# An antibody Fv against a Spirochaetes nucleotidyltransferase domain protein

The target is a nucleotidyltransferase domain protein from Spirochaetes bacterium ADurb.Bin110.

Target sequence: MTNKIEYLDRIMDKLGELNIYKVILFGSYANGSADEESDIDLIVILDEDYSPKDYDDWLEIKMKVRRVLREINNDVALNLLVYTRPQYEMIRNEMNSFQKEIHETGKVLYEKAS

Starting design: VH: QVQLVQSGAEVKKPGSSVKVSCKASGGSINNIAISWVRQAPGQGLEWMGWILPLLRMKNYAQKFQGRVIITADESSNTAYMELNSLKSEDTAVYYCAKIKDNNHGLPVDIDAIPLDIWGQGTMVTVSS VL: DIVLTQTPLSLPVSLGDQASISCRSSQSHVDENGDTLLHWYLQKPGQSPKLLIYKVSNRASGVPDRFSGSGSGTDFTLKISRVEAEDLGVYFCSQNDESARATFGAGTKLELK

This is the structural model for those sequences.
Amino acid sequence: MTNKIEYLDRIMDKLGELNIYKVILFGSYANGSADEESDIDLIVILDEDYSPKDYDDWLEIKMKVRRVLREINNDVALNLLVYTRPQYEMIRNEMNSFQKEIHETGKVLYEKAS
Amino acid sequence: QVQLVQSGAEVKKPGSSVKVSCKASGGSINNIAISWVRQAPGQGLEWMGWILPLLRMKNYAQKFQGRVIITADESSNTAYMELNSLKSEDTAVYYCAKIKDNNHGLPVDIDAIPLDIWGQGTMVTVSS
Amino acid sequence: DIVLTQTPLSLPVSLGDQASISCRSSQSHVDENGDTLLHWYLQKPGQSPKLLIYKVSNRASGVPDRFSGSGSGTDFTLKISRVEAEDLGVYFCSQNDESARATFGAGTKLELK
């Protein structure tokens, strides 16, 4: 019937292998309009107290998440936005439309306790 | 609906520098990524670099490393490309272009994305 | 570095013809979403380039359906089913590498016979 929850559960299990600060679901899976063709849209914030110096550094960080989710991504299309904590704070503080979008339509699937 | 308007044509001497501006309207420069591409007369397109202002991140083509400086100023909503130590082969039209974002209005992931909105171009002529 | 080889470099046509332009990449790259980062641009005389096709086969906003893109791996094709006067100009393919660096092909000039 619905296998949306099964993919999300598998994703969260795999992300547990990483040091995650926060995971946010957005897009059609967050608002319940997803179908068989829909991407799962995720923002993954690693608990890394580190700002990448250049794109290759950022790519290394993105690839940590991509590798962990590779097998699931063979079965369902994933749209992954990957940030470190300092990058996420820059986006939160300087991009009001991002905060509005995530607050109003996103779902926090995980957030590390302070 | 972002639009990009560039500064006017310039004539420069060899050894000097040029700084081309690219003013965004219809959106904040912090919400987009800007790429710079040049075209020598009668030639093809040559990528120079990009900037993602929100995350303080840049990338340059190896050919231009050390000569090009790409910056952005949020207060003026303007990106800049400065090319130093000009030579006659730097005579070209210089374009700024917005990297296409994903459909969700979130910051663009740079590794995948084409150039969907282009400035009008700035002719830079380097002659003695 | 990725090298893009376009063929032909010049393509003379009559209005109403079908046209086909090839772009061959020196290596393939598929991003995290499974997308191939191969794009097509048209530069009409005296104008800035405009995006036609992104990620192999997706038409950009406002691009007529007579334009189609296809291909996989290292071989890509842009087709125009019926050439119109506004289609004349230089077509460039472009690809990003894994470090988000862009490369352009040398261009294919679509011109009247």

All structures and outcomes here are model predictions rather than experimental findings. Numbering is sequential along each chain. Antibody residues are marked heavy or light, and unmarked ones belong to the target.

In the starting design, CDR-H2 lies across Tyr55, Trp58 and Ile91, while CDR-H3 reaches hydrophobic Phe26 and Phe98 and basic Lys62 and Arg66. The light chain meets Tyr55, Asp56, Arg66 and Asn73. Each candidate is compared with the template, the best design so far.

## The hydrophobic patch and the basic helix

Q: What follows from editing heavy leucine 54 to phenylalanine and heavy leucine 106 to threonine?

A: Heavy Leu54 packs against Ile91, Glu94 and Met95, and heavy Leu106 against Phe26, Leu81 and Phe98. Predicted binding is weaker. The ring keeps Ile91 but turns toward Asn96 and Phe98, while threonine retains only Phe98. Either edit may loosen the hydrophobic fit.

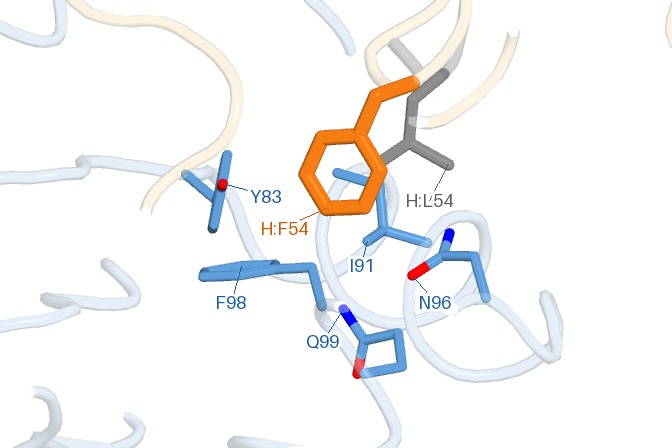
Heavy leucine 54 to phenylalanine near Ile91, Asn96 and Phe98, with the old side chain gray, the new one orange and target residues blue. Dashes in these pictures mark polar contacts in a single prediction; some don't hold up in repeat predictions, and the text doesn't count them.

Q: What about heavy isoleucine 110 to valine with heavy aspartate 111 to asparagine?

A: The isoleucine grazes Tyr55, Trp58 and Lys62; the aspartate hydrogen-bonds to Tyr55 and forms a salt bridge with Arg66. Predicted affinity holds level, and the template stays. Asparagine makes no lasting contact, but valine packs against Tyr55 and light Asn33 bonds to Arg66, perhaps compensating.

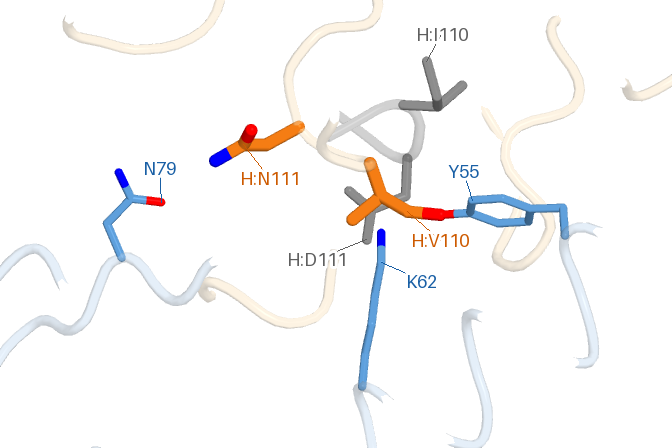
Heavy aspartate 111 to asparagine and isoleucine 110 to valine, with Tyr55 and Lys62.

Q: How do heavy leucine 106 to tyrosine and light alanine 100 to valine fare?

A: The leucine sits among Phe26, Leu81 and Phe98, and the alanine against Tyr55. The pair is predicted to be tolerated, without gain. Tyrosine keeps only Phe98 and valine keeps Tyr55. A new backbone hydrogen bond from heavy Val108 to Tyr83 may offset the lost packing.

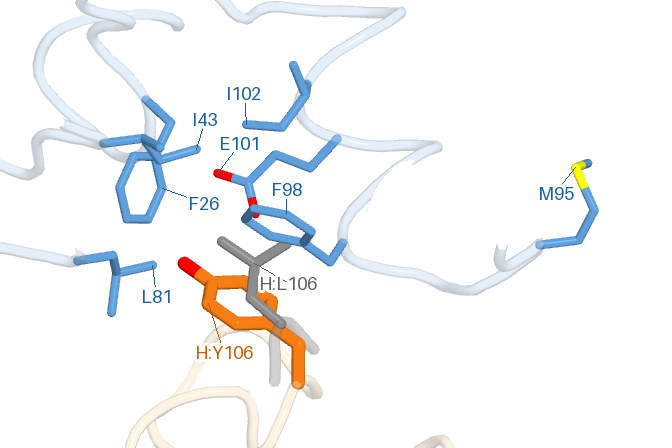
Heavy leucine 106 to tyrosine, with Phe26, Leu81 and Phe98.

Q: What comes of heavy leucine 54 to proline with heavy aspartate 111 to arginine?

A: The leucine covers Ile91, Glu94 and Met95, and the aspartate binds Tyr55 and Arg66. Predicted affinity falls sharply. The pose shifts, proline touches only Phe98, and arginine lands beside the like charges of Lys62 and Arg66. Repulsion and a distorted CDR-H2 are both plausible causes.

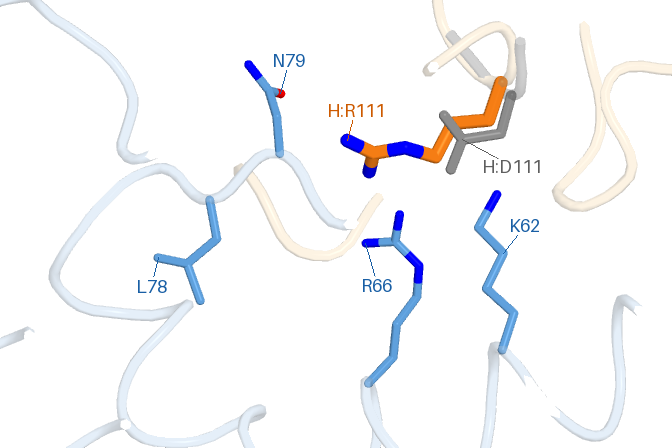
Heavy aspartate 111 to arginine, with Lys62 and Arg66.

## The heavy loop tips and the light-chain edge

Q: How does heavy leucine 54 to tyrosine do alongside light asparagine 33 to phenylalanine?

A: The leucine rests on Ile91, Glu94 and Met95, while the asparagine brushes Leu78 and Asn79. The edits are predicted to be damaging. Tyrosine keeps Ile91 and Met95, and phenylalanine meets Arg66, Asn73 and Leu80. Heavy Leu55 loses Gln87 and light Glu32 loses Asn73, so the rings may displace their neighbours.

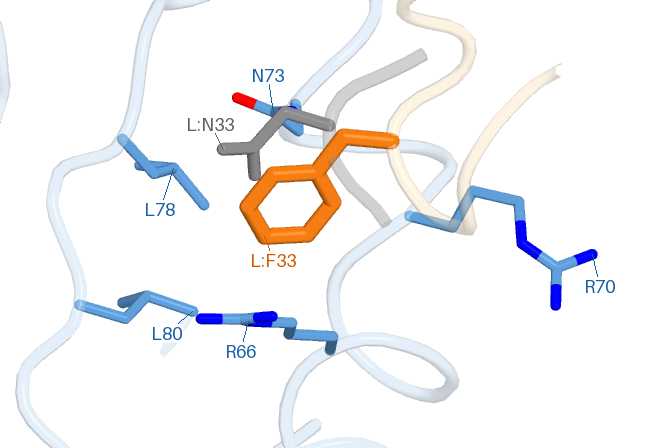
Light asparagine 33 to phenylalanine, with Arg66, Asn73 and Leu80.

Q: And heavy leucine 54 to arginine with light glutamate 98 to histidine?

A: The leucine's neighbours include acidic Glu94; the glutamate only skims Tyr55 and Leu59. Predicted binding comes out weaker. Arginine keeps the packing and adds a salt bridge to Glu94, while histidine stays peripheral. Heavy Asp111 loses its bond to Tyr55, but the contacts offer no clear explanation.

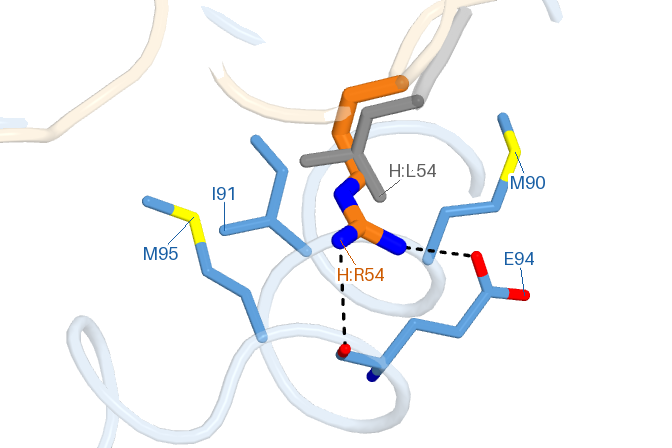
Heavy leucine 54 to arginine, with Ile91, Glu94 and Met95.

Q: What do heavy proline 107 to methionine and light serine 99 to glutamate do?

A: The proline lies against Ile91 and Met95, and the serine hydrogen-bonds to Asp56. Predicted affinity hardly moves, so neither edit is kept. Methionine finds no stable partner, and glutamate puts a like charge near Asp56. Heavy Val108 gains a backbone bond to Tyr83, which may balance these costs.

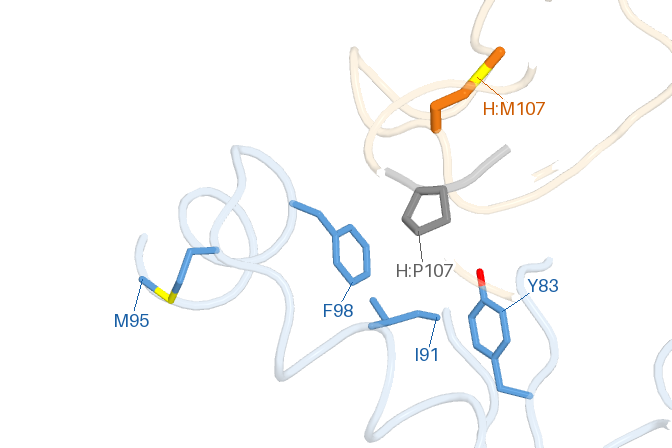
Heavy proline 107 to methionine, with Ile91 and Met95.

Q: Where does heavy leucine 54 to isoleucine lead, paired with light glutamate 98 to arginine?

A: The leucine contacts Ile91, Glu94 and Met95, and the glutamate sits at the fringe of Tyr55 and Leu59. Both edits together are predicted to be tolerated, and the template stands. Isoleucine holds Ile91 and Glu94, probably because it resembles leucine in size and character. Arginine remains marginal.

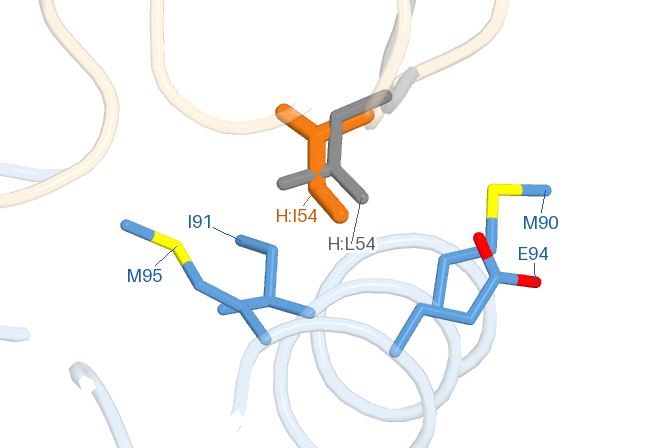
Heavy leucine 54 to isoleucine, with Ile91, Glu94 and Met95.

## Around Asn96 and Tyr55

Q: What results from heavy valine 108 to tyrosine with light glutamate 32 to aspartate?

A: The valine just reaches Trp58. The glutamate forms a salt bridge with Arg66 and a backbone hydrogen bond with Asn73. Predicted binding is stronger, and this candidate becomes the template. Tyrosine packs against Ile91 and Phe98 and hydrogen-bonds to Asn96, while aspartate keeps Asn73 and pairs with Arg70. Heavy Asn31 gains a bond to Asn96, and heavy His104 one to Asp41. Fuller packing and these polar links probably help, though the edits' shares cannot be separated.

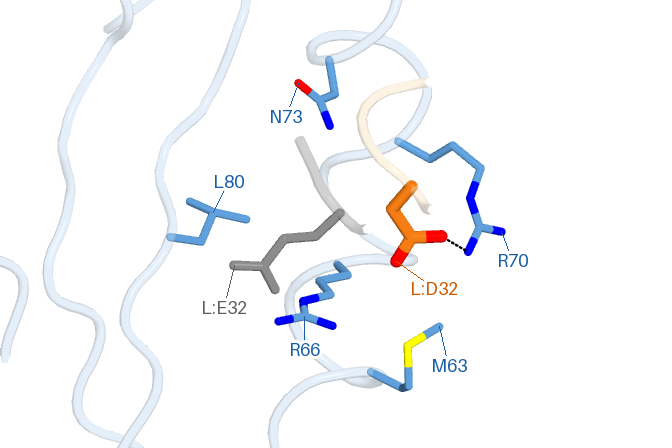
Light glutamate 32 to aspartate, with Arg66, Arg70 and Asn73.

Q: What happens with heavy asparagine 31 to leucine and heavy isoleucine 110 to valine?

A: In the new template, the asparagine hydrogen-bonds to Asn96 and the isoleucine packs against Tyr55. Predicted affinity is about the same, and the edits are dropped. Leucine merely grazes Glu94 and valine draws back from Tyr55, suggesting that neither original contact is essential.

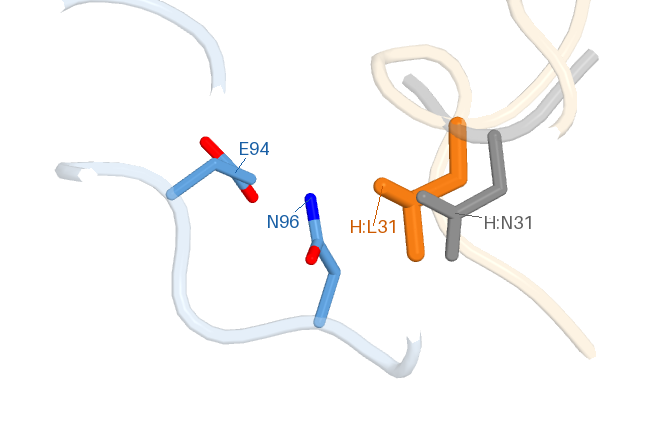
Heavy asparagine 31 to leucine, with Glu94 and Asn96.

Q: How do heavy methionine 57 to tryptophan and light serine 99 to leucine turn out?

A: The methionine nestles among Pro52, Asp54, Tyr55 and Trp58, while the serine now lightly touches Tyr55 and Leu59. Predicted binding is far weaker. No reliable binding arrangement emerges, so the new contacts are unknown. Tryptophan may be too bulky, but leucine could also be responsible.

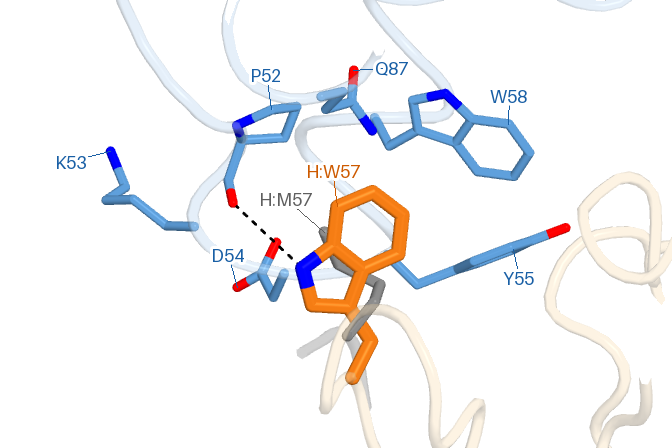
Heavy methionine 57 to tryptophan, with Pro52, Asp54, Tyr55 and Trp58.

Q: What of heavy asparagine 59 to proline with light alanine 100 to leucine?

A: Both original residues lean on Tyr55. This pair is predicted to be severely damaging. Both replacements still touch Tyr55, so the contacts do not explain the drop. Proline might disrupt the heavy-chain backbone, or leucine might crowd a spot that accommodates alanine and valine.

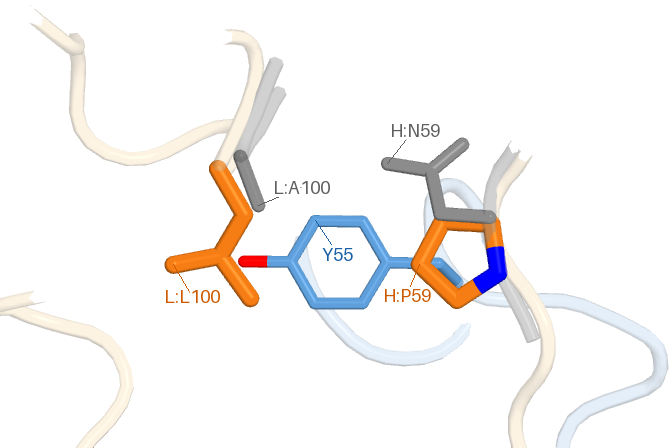
Heavy asparagine 59 to proline and light alanine 100 to leucine, with Tyr55.

Q: What is the effect of heavy tyrosine 108 to leucine with heavy aspartate 111 to glutamate?

A: The tyrosine engages Ile91, Phe98 and Asn96, and the aspartate bridges to Lys62 and Arg66. Predicted binding is essentially unchanged, leaving the template in place. Leucine packs against Tyr83 and Ile91, and glutamate keeps Arg66. Hydrophobic bulk at heavy 108 may matter more than the hydroxyl's hydrogen bond.

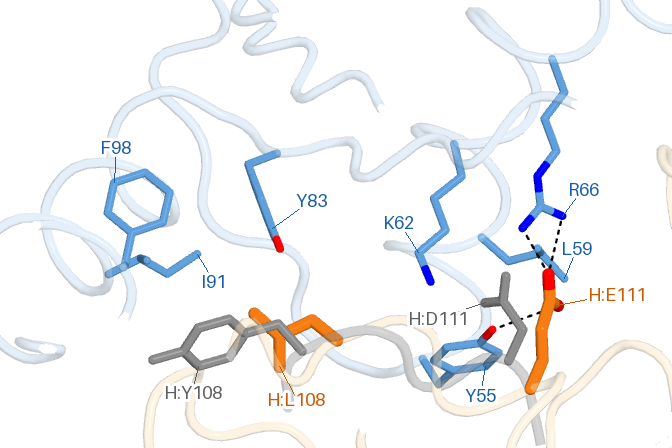
Heavy tyrosine 108 to leucine and aspartate 111 to glutamate, with Arg66, Tyr83 and Ile91.

## The Trp58 surface and the loop at Phe26

Q: How do heavy methionine 57 to isoleucine and light serine 99 to histidine compare with the template?

A: The methionine touches Pro52, Asp54, Tyr55 and Trp58, and the serine only brushes Tyr55 and Leu59. Predicted affinity rises, and both edits enter the template. Isoleucine keeps Asp54, Tyr55 and Trp58, histidine hydrogen-bonds to Asp56, and heavy Lys58 gains a backbone-to-backbone bond with Tyr55. The compact isoleucine may let the backbones meet, although histidine could equally account for the gain.

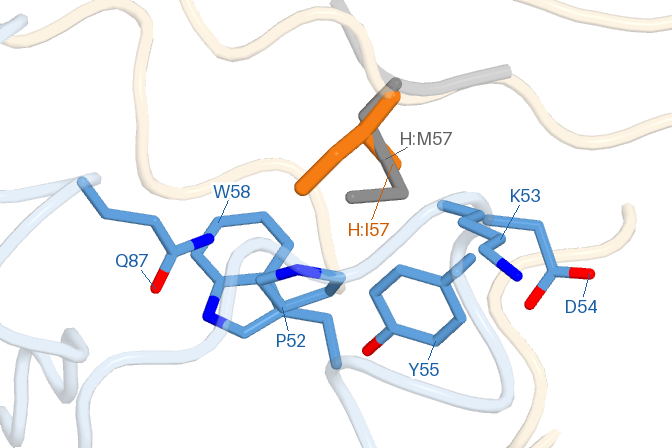
Heavy methionine 57 to isoleucine, with Asp54, Tyr55 and Trp58.

Q: What follows from heavy leucine 55 to methionine and light asparagine 33 to leucine?

A: Heavy Leu55 fits among Trp58, Tyr83, Gln87, Met90 and Ile91. Light Asn33 now rests on Ala77 and hydrogen-bonds to Asn73 and the Leu78 backbone. Predicted affinity falls. Methionine keeps the same partners, whereas the new leucine only grazes Leu78. Losing the amide's hydrogen bonds is the likelier cause, though it is not tested alone.

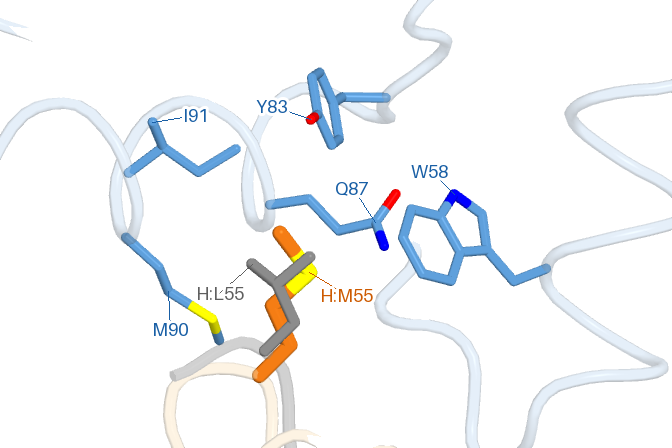
Heavy leucine 55 to methionine, with Trp58, Tyr83, Gln87 and Ile91.

Q: What about heavy serine 28 to glycine with heavy leucine 106 to tyrosine?

A: The serine scarcely meets Glu94, and the leucine packs against Phe26 and Phe98. The candidate is predicted to be tolerated but no better. Glycine makes no lasting contact, while tyrosine keeps both phenylalanines and adds Leu81. This patch seems to accept either large side chain.

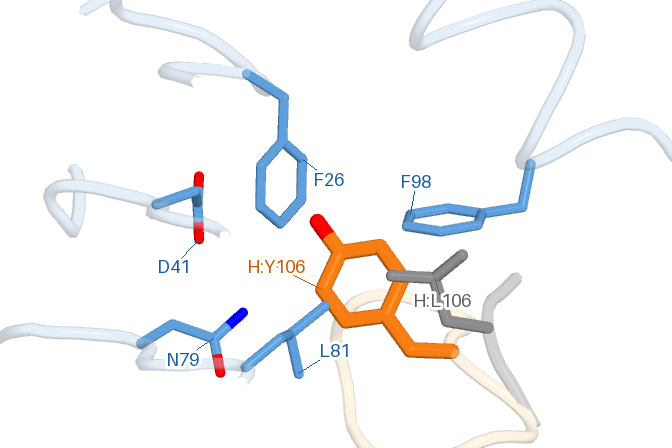
Heavy leucine 106 to tyrosine, with Phe26, Leu81 and Phe98.

## The whole interface

The best design combines heavy valine 108 to tyrosine, heavy methionine 57 to isoleucine, light glutamate 32 to aspartate and light serine 99 to histidine. Its predicted binding is stronger than the starting design's, and its interface is modelled with confidence.

Final design: VH: QVQLVQSGAEVKKPGSSVKVSCKASGGSINNIAISWVRQAPGQGLEWMGWILPLLRIKNYAQKFQGRVIITADESSNTAYMELNSLKSEDTAVYYCAKIKDNNHGLPYDIDAIPLDIWGQGTMVTVSS VL: DIVLTQTPLSLPVSLGDQASISCRSSQSHVDDNGDTLLHWYLQKPGQSPKLLIYKVSNRASGVPDRFSGSGSGTDFTLKISRVEAEDLGVYFCSQNDEHARATFGAGTKLELK

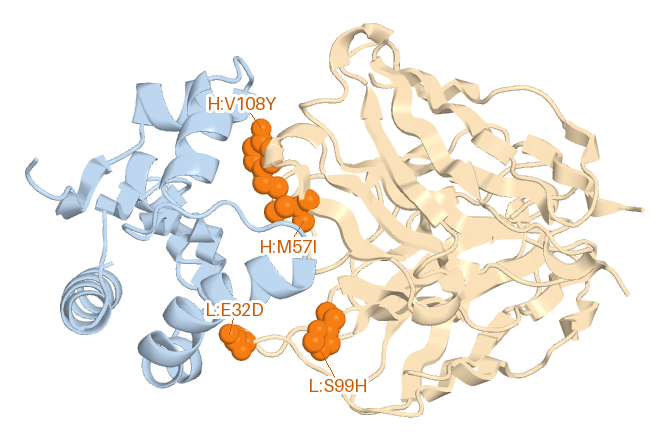
The final complex, with the target pale blue, the binder pale orange and side chains differing from the start as orange spheres.

Because the edits come in pairs, advice on single positions is inferred. The predictions favor medium-sized aliphatic side chains at heavy 54, 55 and 57, covering Tyr55, Trp58 and Ile91, and leucine or tyrosine at heavy 106 and 108, on the patch around Phe98. At the polar rim they favor aspartate at light 32 and asparagine at light 33 near Asn73, and histidine at light 99 beside Asp56. An acid at heavy 111 suits Lys62 and Arg66, though neutral asparagine is tolerated.

The predictions argue against positive charge at heavy 111, rings or arginine at heavy 54, proline at heavy 54 or 59, and hydrophobic residues at light 33. Around Tyr55, they disfavor tryptophan at heavy 57 and leucine at light 99 or 100.